# Fitting a minibinder to an HTH crp-type protein

The starting design is a 73-residue minibinder with two main helices. Its target is an HTH crp-type domain-containing protein from Sphingomonadales.

Target sequence: MAFPELFERFAVEVLPLGVSDGTHLRFQSVARFVTARAGDAPFRGNGKDQIAFVASGSTKLVAQASQGREQVVAFHFAGDLVSIPSSTAHAYSLCALEDCELVYFPADKFLALAQEESGMVAEVLTRALRALERCREKTVALGRKTAQEKLASFLVTMNDRVGAVEGNQQEMSLPMSRKDIGDSLGLTIETVSRQFSELRSLGLIETQGRSGIRLLDLEGLKARAGHVLAAA

Starting binder: DGRERADITVDRADDLRDFVQALIPLYDAKDRRGRHGRDFREVLRQILKAVFRLVNQAPHLVAELLFIIADNQ

Modelled complex:
């Protein structure tokens, strides 16, 4: 029961409407279905590149090096496709930030199947180009932005991805910890905490509980992000 | 014209999505005139493979930058 429903969430979100029953079955035949609790790392690669679809919940992609050193490469949310590369230089793991349901594909088989359908080529290419743009924005942030600009830019990006309007206020619930944010921005947890306090004292944000953030002045926050960010 | 430049910049993500969506009929190779549809289809496959390869390398770049930053703190 859970596995057919999980594949259908992938199919509705990613497969174009007119895809043949044969192509649908071929994607399903190579899919693996995984559930994970918050804090779990449900998949470590088998030496080959993987693609994961986040059917529900949220994840972080973690690069691990010797001596237990870790960095957070990216965050992902429901509806996202995630590339999980294999490497001898870094071990990558997809870690659950909250309870999640995931669909995994061998990357080579996914791409071979995608090439057979013109709508699927368009979908994968669109998502891939958006991912490269996010990588470019991340690289600029890491190389050029101050700590406040990094956090402000991060919050603007998260608002674009998971924000909602409630009573004419922009709100979001962020599942990652302050440590995760620091590991993703190249900042210490103390610096992240200080920058949250500064943005709050400027009247740009309000924090609510453990995970809630209200954006009191989105345009002001964008100005503190250091650049006019490209959409995508 | 400066206004047109600003419009182009603001709509860049929408333009990319629209460009990719316009490729669907050309990629399908259903045209009975056939031949240049196949050539275009092969070019798009090569573009997809190249872009996918870059997507697989992007985590390596970000991870290396983060480790360099951590080592210099």
């Amino acid at each position: 029961m859970a596995f057919p429903e999980l594949f259908e969430r992938f199919a509705v979100e990613v497969l174009p409407l007119g895809v043949s029953d044969g192509t649908h079955l071929r994607f399903q035949s190579v899919a693996r279905f995984v559930t994970a609790r918050a804090g779990d790392a449900p998949f470590r690669g088998n030496g080959k590149d993987q693609i994961a679809f986040v059917a529900s919940g949220s994840t972080k992609l973690v690069a691990q090096a010797s001596q237990g050193r870790e960095q957070v490469v990216a965050f992902h949310f429901a509806g996202d496709l995630v590339s999980i590369p294999s490497s001898t230089a870094h071990a990558y793991s997809l870690c659950a930030l909250e309870d999640c349901e995931l669909v995994y594909f061998p990357a080579d088989k996914f791409l071979a199947l995608a090439q057979e359908e013109s709508g699927m080529v368009a979908e994968v290419l669109t998502r891939a180009l958006r991912a490269l743009e996010r990588c470019r924005e991340k690289t600029v942030a890491l190389g050029r932005k101050t700590a406040q600009e990094k956090l402000a830019s991060f919050l603007v990006t998260m608002n674009d991805r998971v924000g909602a309007v409630e009573g004419n206020q922009q709100e979001m619930s962020l599942p990652m910890s302050r440590k995760d944010i620091g590991d993703s921005l190249g900042l210490t947890i103390e610096t992240v905490s200080r920058q949250f306090s500064e943005l709050r004292s400027l009247g740009l944000i309000e924090t609510q509980g453990r995970s809630g953030i209200r954006l009191l002045d989105l345009e002001g926050l964008k100005a503190r992000a250091g650049h006019v960010l490209a959409a995508a | 014209d400066g206004r047109e430049r600003a419009d182009i910049t603001v709509d860049r993500a929408d333009d990319l999505r629209d460009f990719v969506q316009a490729l669907i009929p050309l990629y399908d190779a259903k045209d009975r005139r056939g031949r240049h549809g196949r050539d275009f289809r092969e070019v798009l496959r090569q573009i997809l493979k190249a872009v996918f390869r870059l997507v697989n390398q992007a985590p390596h770049l970000v991870a290396e930058l983060l480790f360099i930053i951590a080592d210099n703190q």

Binder helix 1 leans on the target's A122, L125 and L129. Helix 2 makes most of the contact, running from the target's L111 and V121, past its Y92, to its L142 and G186.

All structures and changes in binding here come from computation, not experiment. Each variant mutates the incumbent, the best binder so far, and is compared with it.

## 1. I47L, F52K, A63M and D71E

Problem: How do I47L, F52K, A63M and D71E together affect binding?

Solution: Predicted affinity falls sharply, and the incumbent stays. The variant cannot be placed reliably on the target. F52K is a suspect, putting a charge where a ring met the target's nonpolar I51, A107 and L111, but no mutation is tested alone.

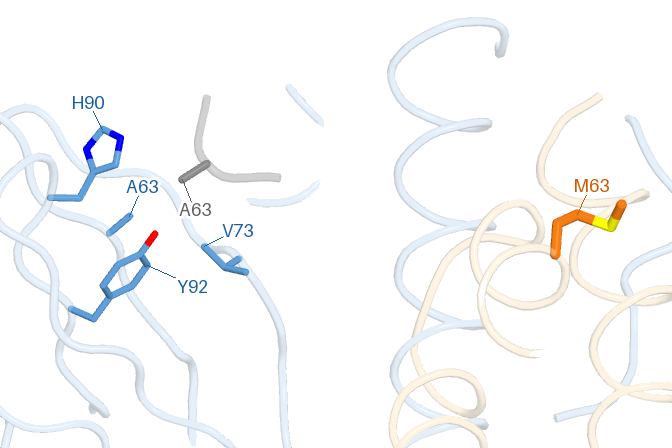
A63M near the target's A63, V73, H90 and Y92, with the variant laid onto the earlier pose (old side chain gray, new orange, target blue). In every panel, a dashed line is a polar contact in that particular model; a bond that most other predictions lack is treated as absent in the text.

## 2. V10I and L65M

Problem: What follows from pairing V10I with L65M?

Solution: The modelled interface improves, and both are kept. L65 rested on the target's T139, while flexible M65 also reaches its L142. Binder position 10 makes no lasting contact either way. Methionine's reach may help, though the pair shares the credit.

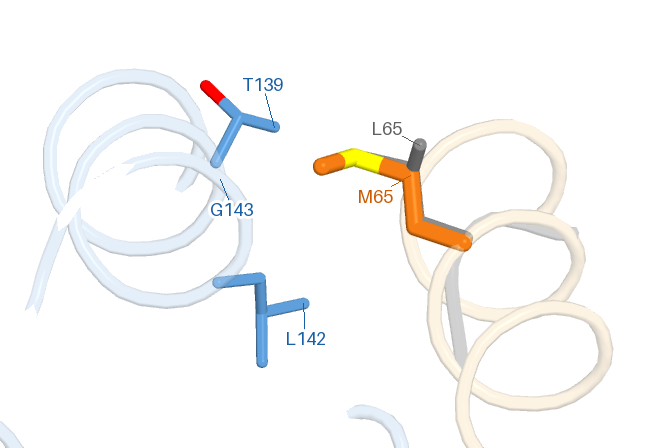
L65M beside the target's T139, L142 and G143.

## 3. I24T, R41H, I69V and Q73N

Problem: How does the binder fare with I24T, R41H, I69V and Q73N?

Solution: The predicted loss is large, so all are discarded. No dependable pose emerges. Previously, I69 lay against the target's L142 and G186, and Q73 hydrogen-bonded to that glycine's backbone. Shortening both could loosen this end, but the cause is unresolved.

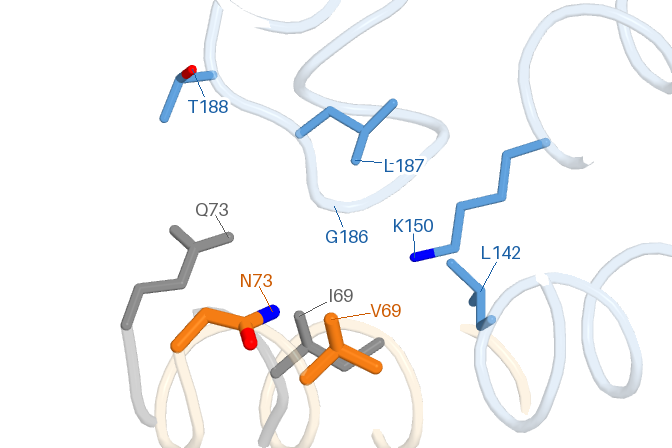
I69V and Q73N near the target's L142, G186 and L187.

## 4. P59N

Problem: What does P59N do to the complex?

Solution: It is predicted to stabilize the complex and joins the incumbent. Proline touched the target's L61, P85 and Y92, with a backbone hydrogen bond to Y92. Asparagine instead meets the target's V73, while the binder's L44 gains contact with target V121. Removing a proline may let helix 2 settle better, since the local contacts alone do not explain the gain.

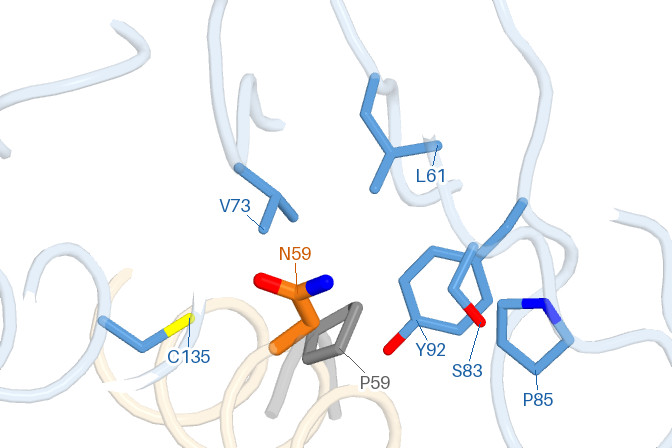
P59N among the target's L61, V73, P85 and Y92.

## 5. L48K

Problem: How does the interface respond to L48K?

Solution: The modelled interface deteriorates badly, and leucine stays. L48 nestles among the target's L111, V121, V124 and L125, whereas the lysine variant has no trustworthy pose. Burying a charge in this oily patch is probably too costly.

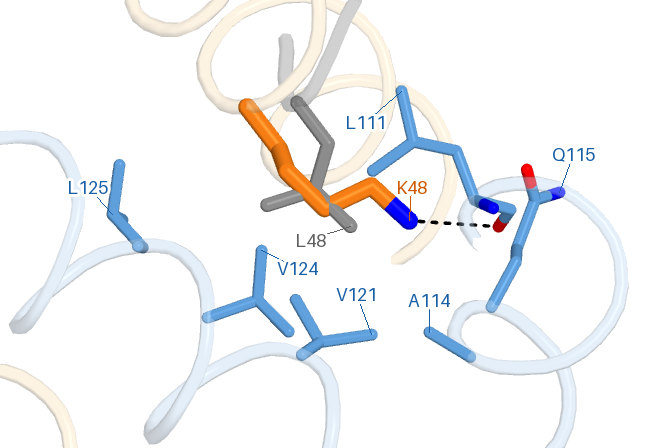
L48K at the target's L111, V121, V124 and L125.

## 6. D31H and N56D

Problem: Do D31H and N56D change predicted affinity?

Solution: It holds roughly steady, and neither is adopted. Binder position 31 has no persistent partner in either design. D56, similar in shape to asparagine, keeps the hydrogen bond to the target's S83 and the contact with its P85.

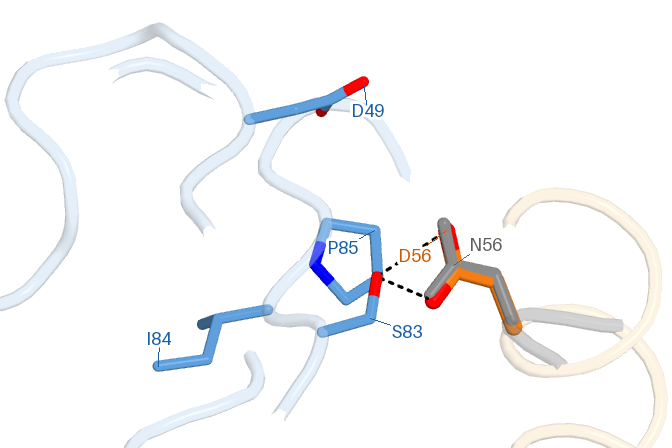
N56D beside the target's S83 and P85.

## 7. A13I, Y27H, G34L and H60D

Problem: What is the combined effect of A13I, Y27H, G34L and H60D?

Solution: Predicted affinity rises, and all four carry forward. Binder position 13 moves from the target's L129 to its C135 and R136. H27 meets the target's V121, A122 and L125, where tyrosine had no stable contact. D60 trades the target's H90 for T88 and adds a backbone hydrogen bond to Y92, while L34 remains unengaged.

Helix 1 appears to reseat: its A6 and T9 now touch the target's G143 and T139, and its D7 forms a salt bridge with target R144. No single mutation can claim the gain.

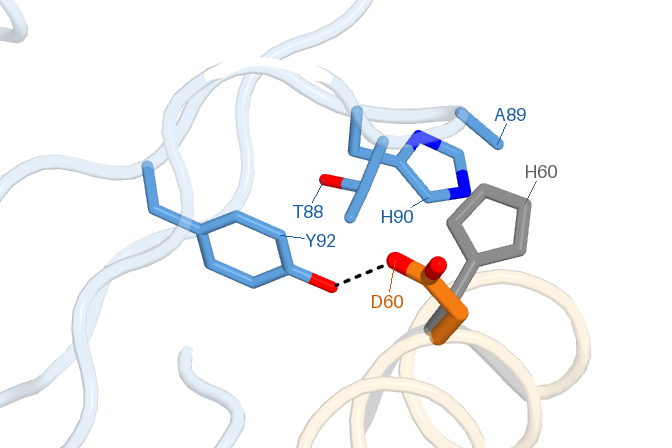
H60D near the target's T88, H90 and Y92.

## 8. L23M

Problem: What difference does L23M make?

Solution: Predicted binding is essentially unchanged, so leucine remains. Both side chains only graze the target's L125, which probably leaves little to gain or lose.

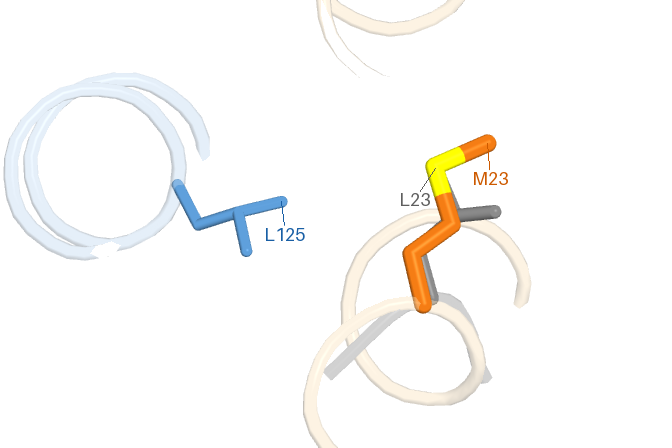
L23M next to the target's L125.

## 9. R3A, R45I, M65Y and F67Q

Problem: Where do R3A, R45I, M65Y and F67Q leave the design?

Solution: The variant is predicted to bind more weakly and is dropped. F67 spreads over the target's A63 to A65, R69 to Q71, and H90, while glutamine merely brushes part of that surface. The binder's D71 also loses its salt bridge to target R69. These losses may outweigh Y65 reaching the target's G143 and R3A removing a like charge near its R144.

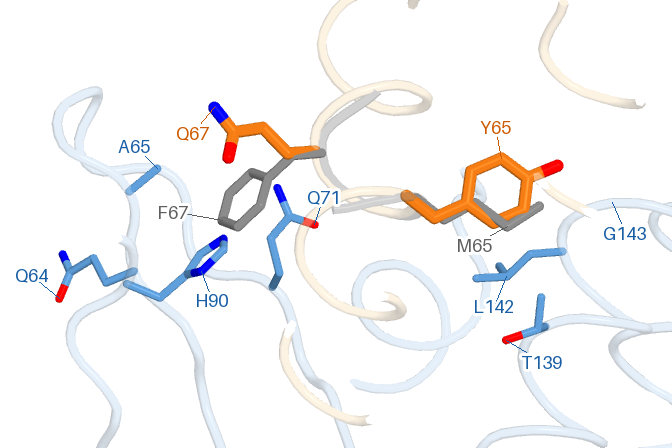
F67Q and M65Y with the target's A65, Q71, H90, T139 and L142.

## 10. T9I

Problem: How does T9I affect the complex?

Solution: It brings a predicted gain and is retained. Both residues sit against the target's T139, and isoleucine may cover it better by replacing a hydroxyl with hydrocarbon. Elsewhere, the binder's R45 gains a hydrogen bond to target Q115, while its M65 leaves T139.

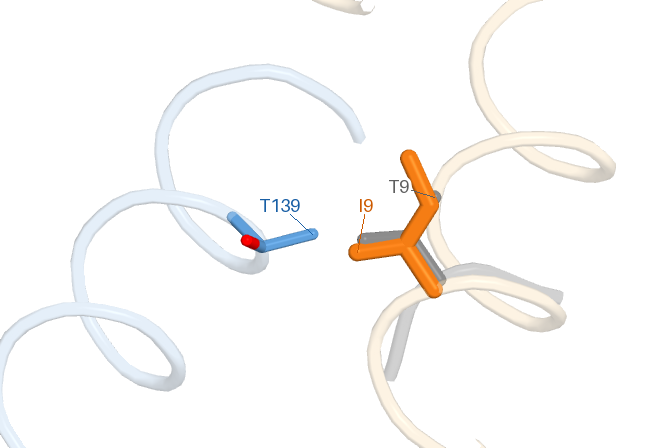
T9I against the target's T139.

## 11. I10L, R41H, V51A and N56D

Problem: What comes of combining I10L, R41H, V51A and N56D?

Solution: The modelled interface is about as good as before, and the incumbent stands. L10 preserves isoleucine's contacts with the target's R136, T139 and V140, and D56 still bonds to its S83. H41 lies closer against the target's Q115 and E116, while A51, like valine, makes only glancing contact.

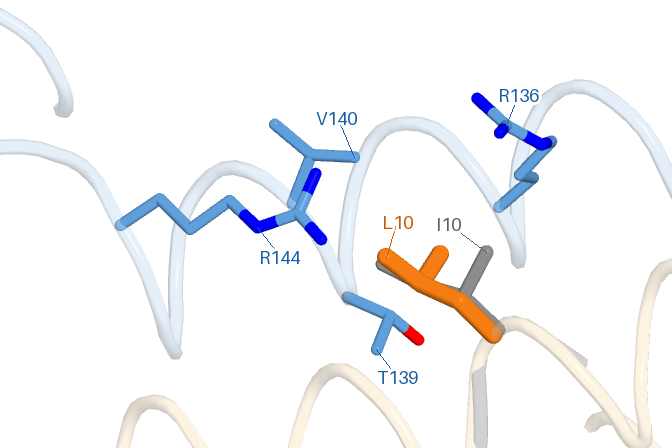
I10L by the target's R136, T139 and V140.

## 12. A6D

Problem: What happens with A6D?

Solution: It is predicted to destabilize the complex severely and is rejected. Alanine fits against the target's G143, whereas aspartate only skims its R136 and T139. The binder's D7 loses its salt bridge, and its I9 and I10 leave T139. A larger, charged group probably cannot fit so near the glycine and displaces helix 1.

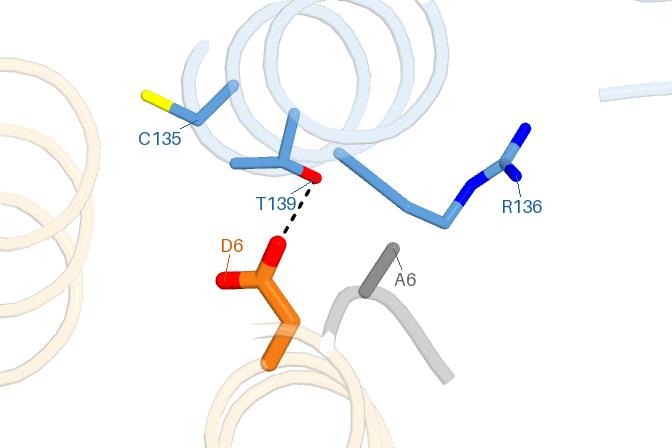
A6D near the target's C135, R136 and T139, with the old binder laid onto the new pose.

## 13. A29R

Problem: Does A29R alter binding?

Solution: Predicted affinity hardly moves, and alanine stays. Neither residue holds a contact with the target, so the added charge presumably sits in solvent.

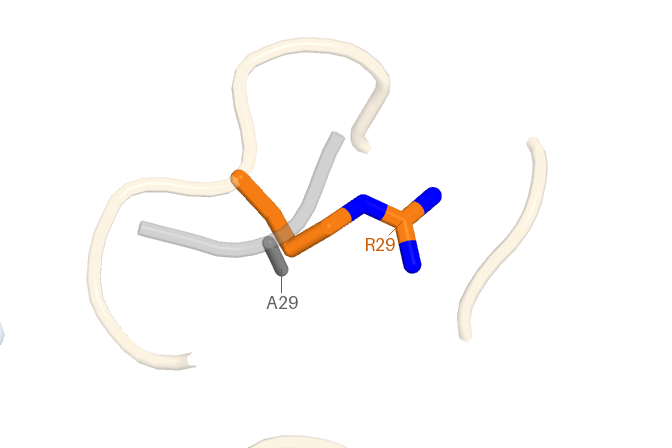
A29R, with no target residue close enough to draw.

## 14. I10W, R17D, L23N and L66I

Problem: How do I10W, R17D, L23N and L66I act together?

Solution: The result is a steep predicted loss, and none is kept. R17D removes a salt bridge to the target's E133. Bulky W10 swaps the target's V140 for C135, and the binder's A6, D7 and I9 lose their partners. N23 no longer grazes target L125, while I66 keeps target Q71 and L142 and adds S184. Disruption of helix 1 seems likeliest, but no culprit is isolated.

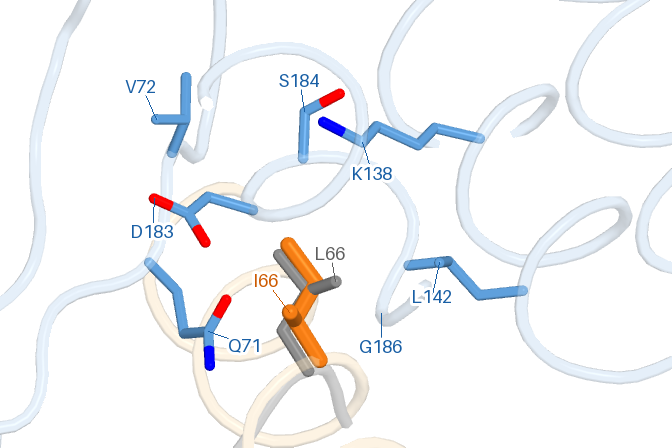
L66I near the target's Q71, L142 and S184.

## 15. L44N

Problem: What is the effect of L44N?

Solution: The variant is predicted to bind more tightly and becomes the incumbent. Asparagine keeps leucine's contacts with the target's Q115 and V121 and adds a hydrogen bond to the Q115 backbone. The binder's D31 also bonds to target S118. An amide probably suits this partly polar edge of the oily patch.

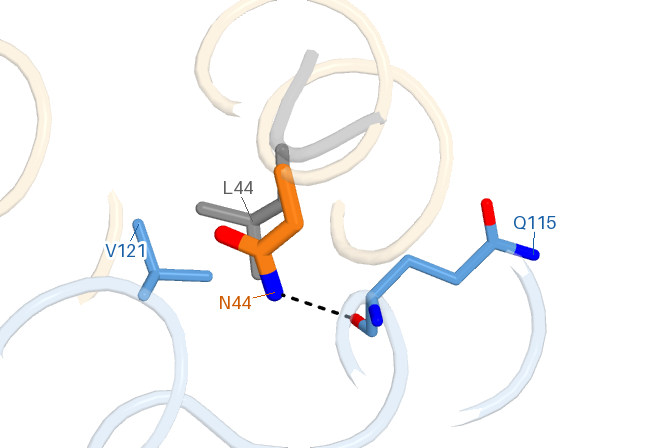
L44N beside the target's Q115 and V121.

## 16. N56D

Problem: What does N56D do on its own?

Solution: Predicted affinity stays level, and asparagine remains. Either side chain hydrogen-bonds to the target's S83 and touches its P85, so the charge appears to matter little.

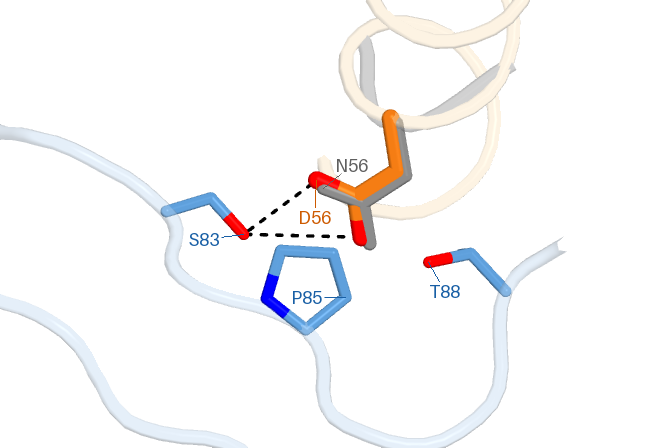
N56D near the target's S83, P85 and T88.

## The final design

Variant 15 is the best overall, carrying T9I, V10I, A13I, Y27H, G34L, L44N, P59N, H60D and L65M. It is predicted to bind far more tightly than the start, with a confidently modelled interface.

Final binder: DGRERADIIIDRIDDLRDFVQALIPLHDAKDRRLRHGRDFREVNRQILKAVFRLVNQANDLVAEMLFIIADNQ

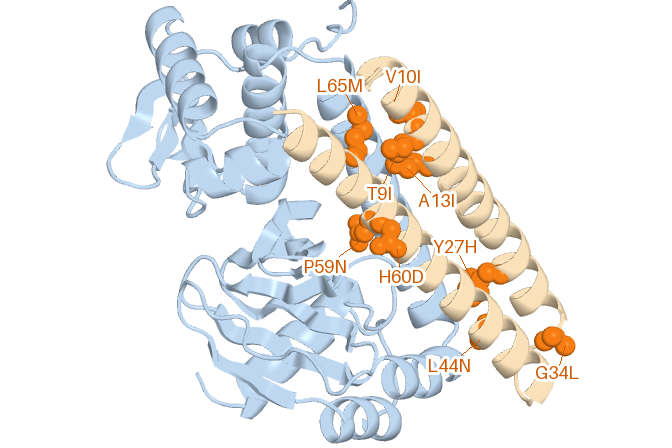
The final complex, with the target pale blue, the binder pale orange and the changed side chains as orange spheres.

## What this target wants

The predictions favor a binder with two well-seated helices. On helix 1, they favor a small residue at position 6 against the target's G143, and aliphatic side chains at 9, 10 and 13 along the target's C135 to V140. The binder's D7, D14 and R17 form modelled salt bridges with the target's R144, R136 and E133, respectively.

On helix 2, they favor leucine at 48 in the patch around the target's L111 and V121, with asparagine at 44 bonding at its edge. Asparagine is preferred to proline at binder position 59, and position 56 accepts asparagine or aspartate. The binder's F52, F67, I69 and Q73 look worth keeping, as do D60 and M65, though each was changed only alongside others.

The clearest things to avoid are lysine at binder position 48 and aspartate at 6, where charged side chains replace close nonpolar contacts and predicted affinity falls sharply.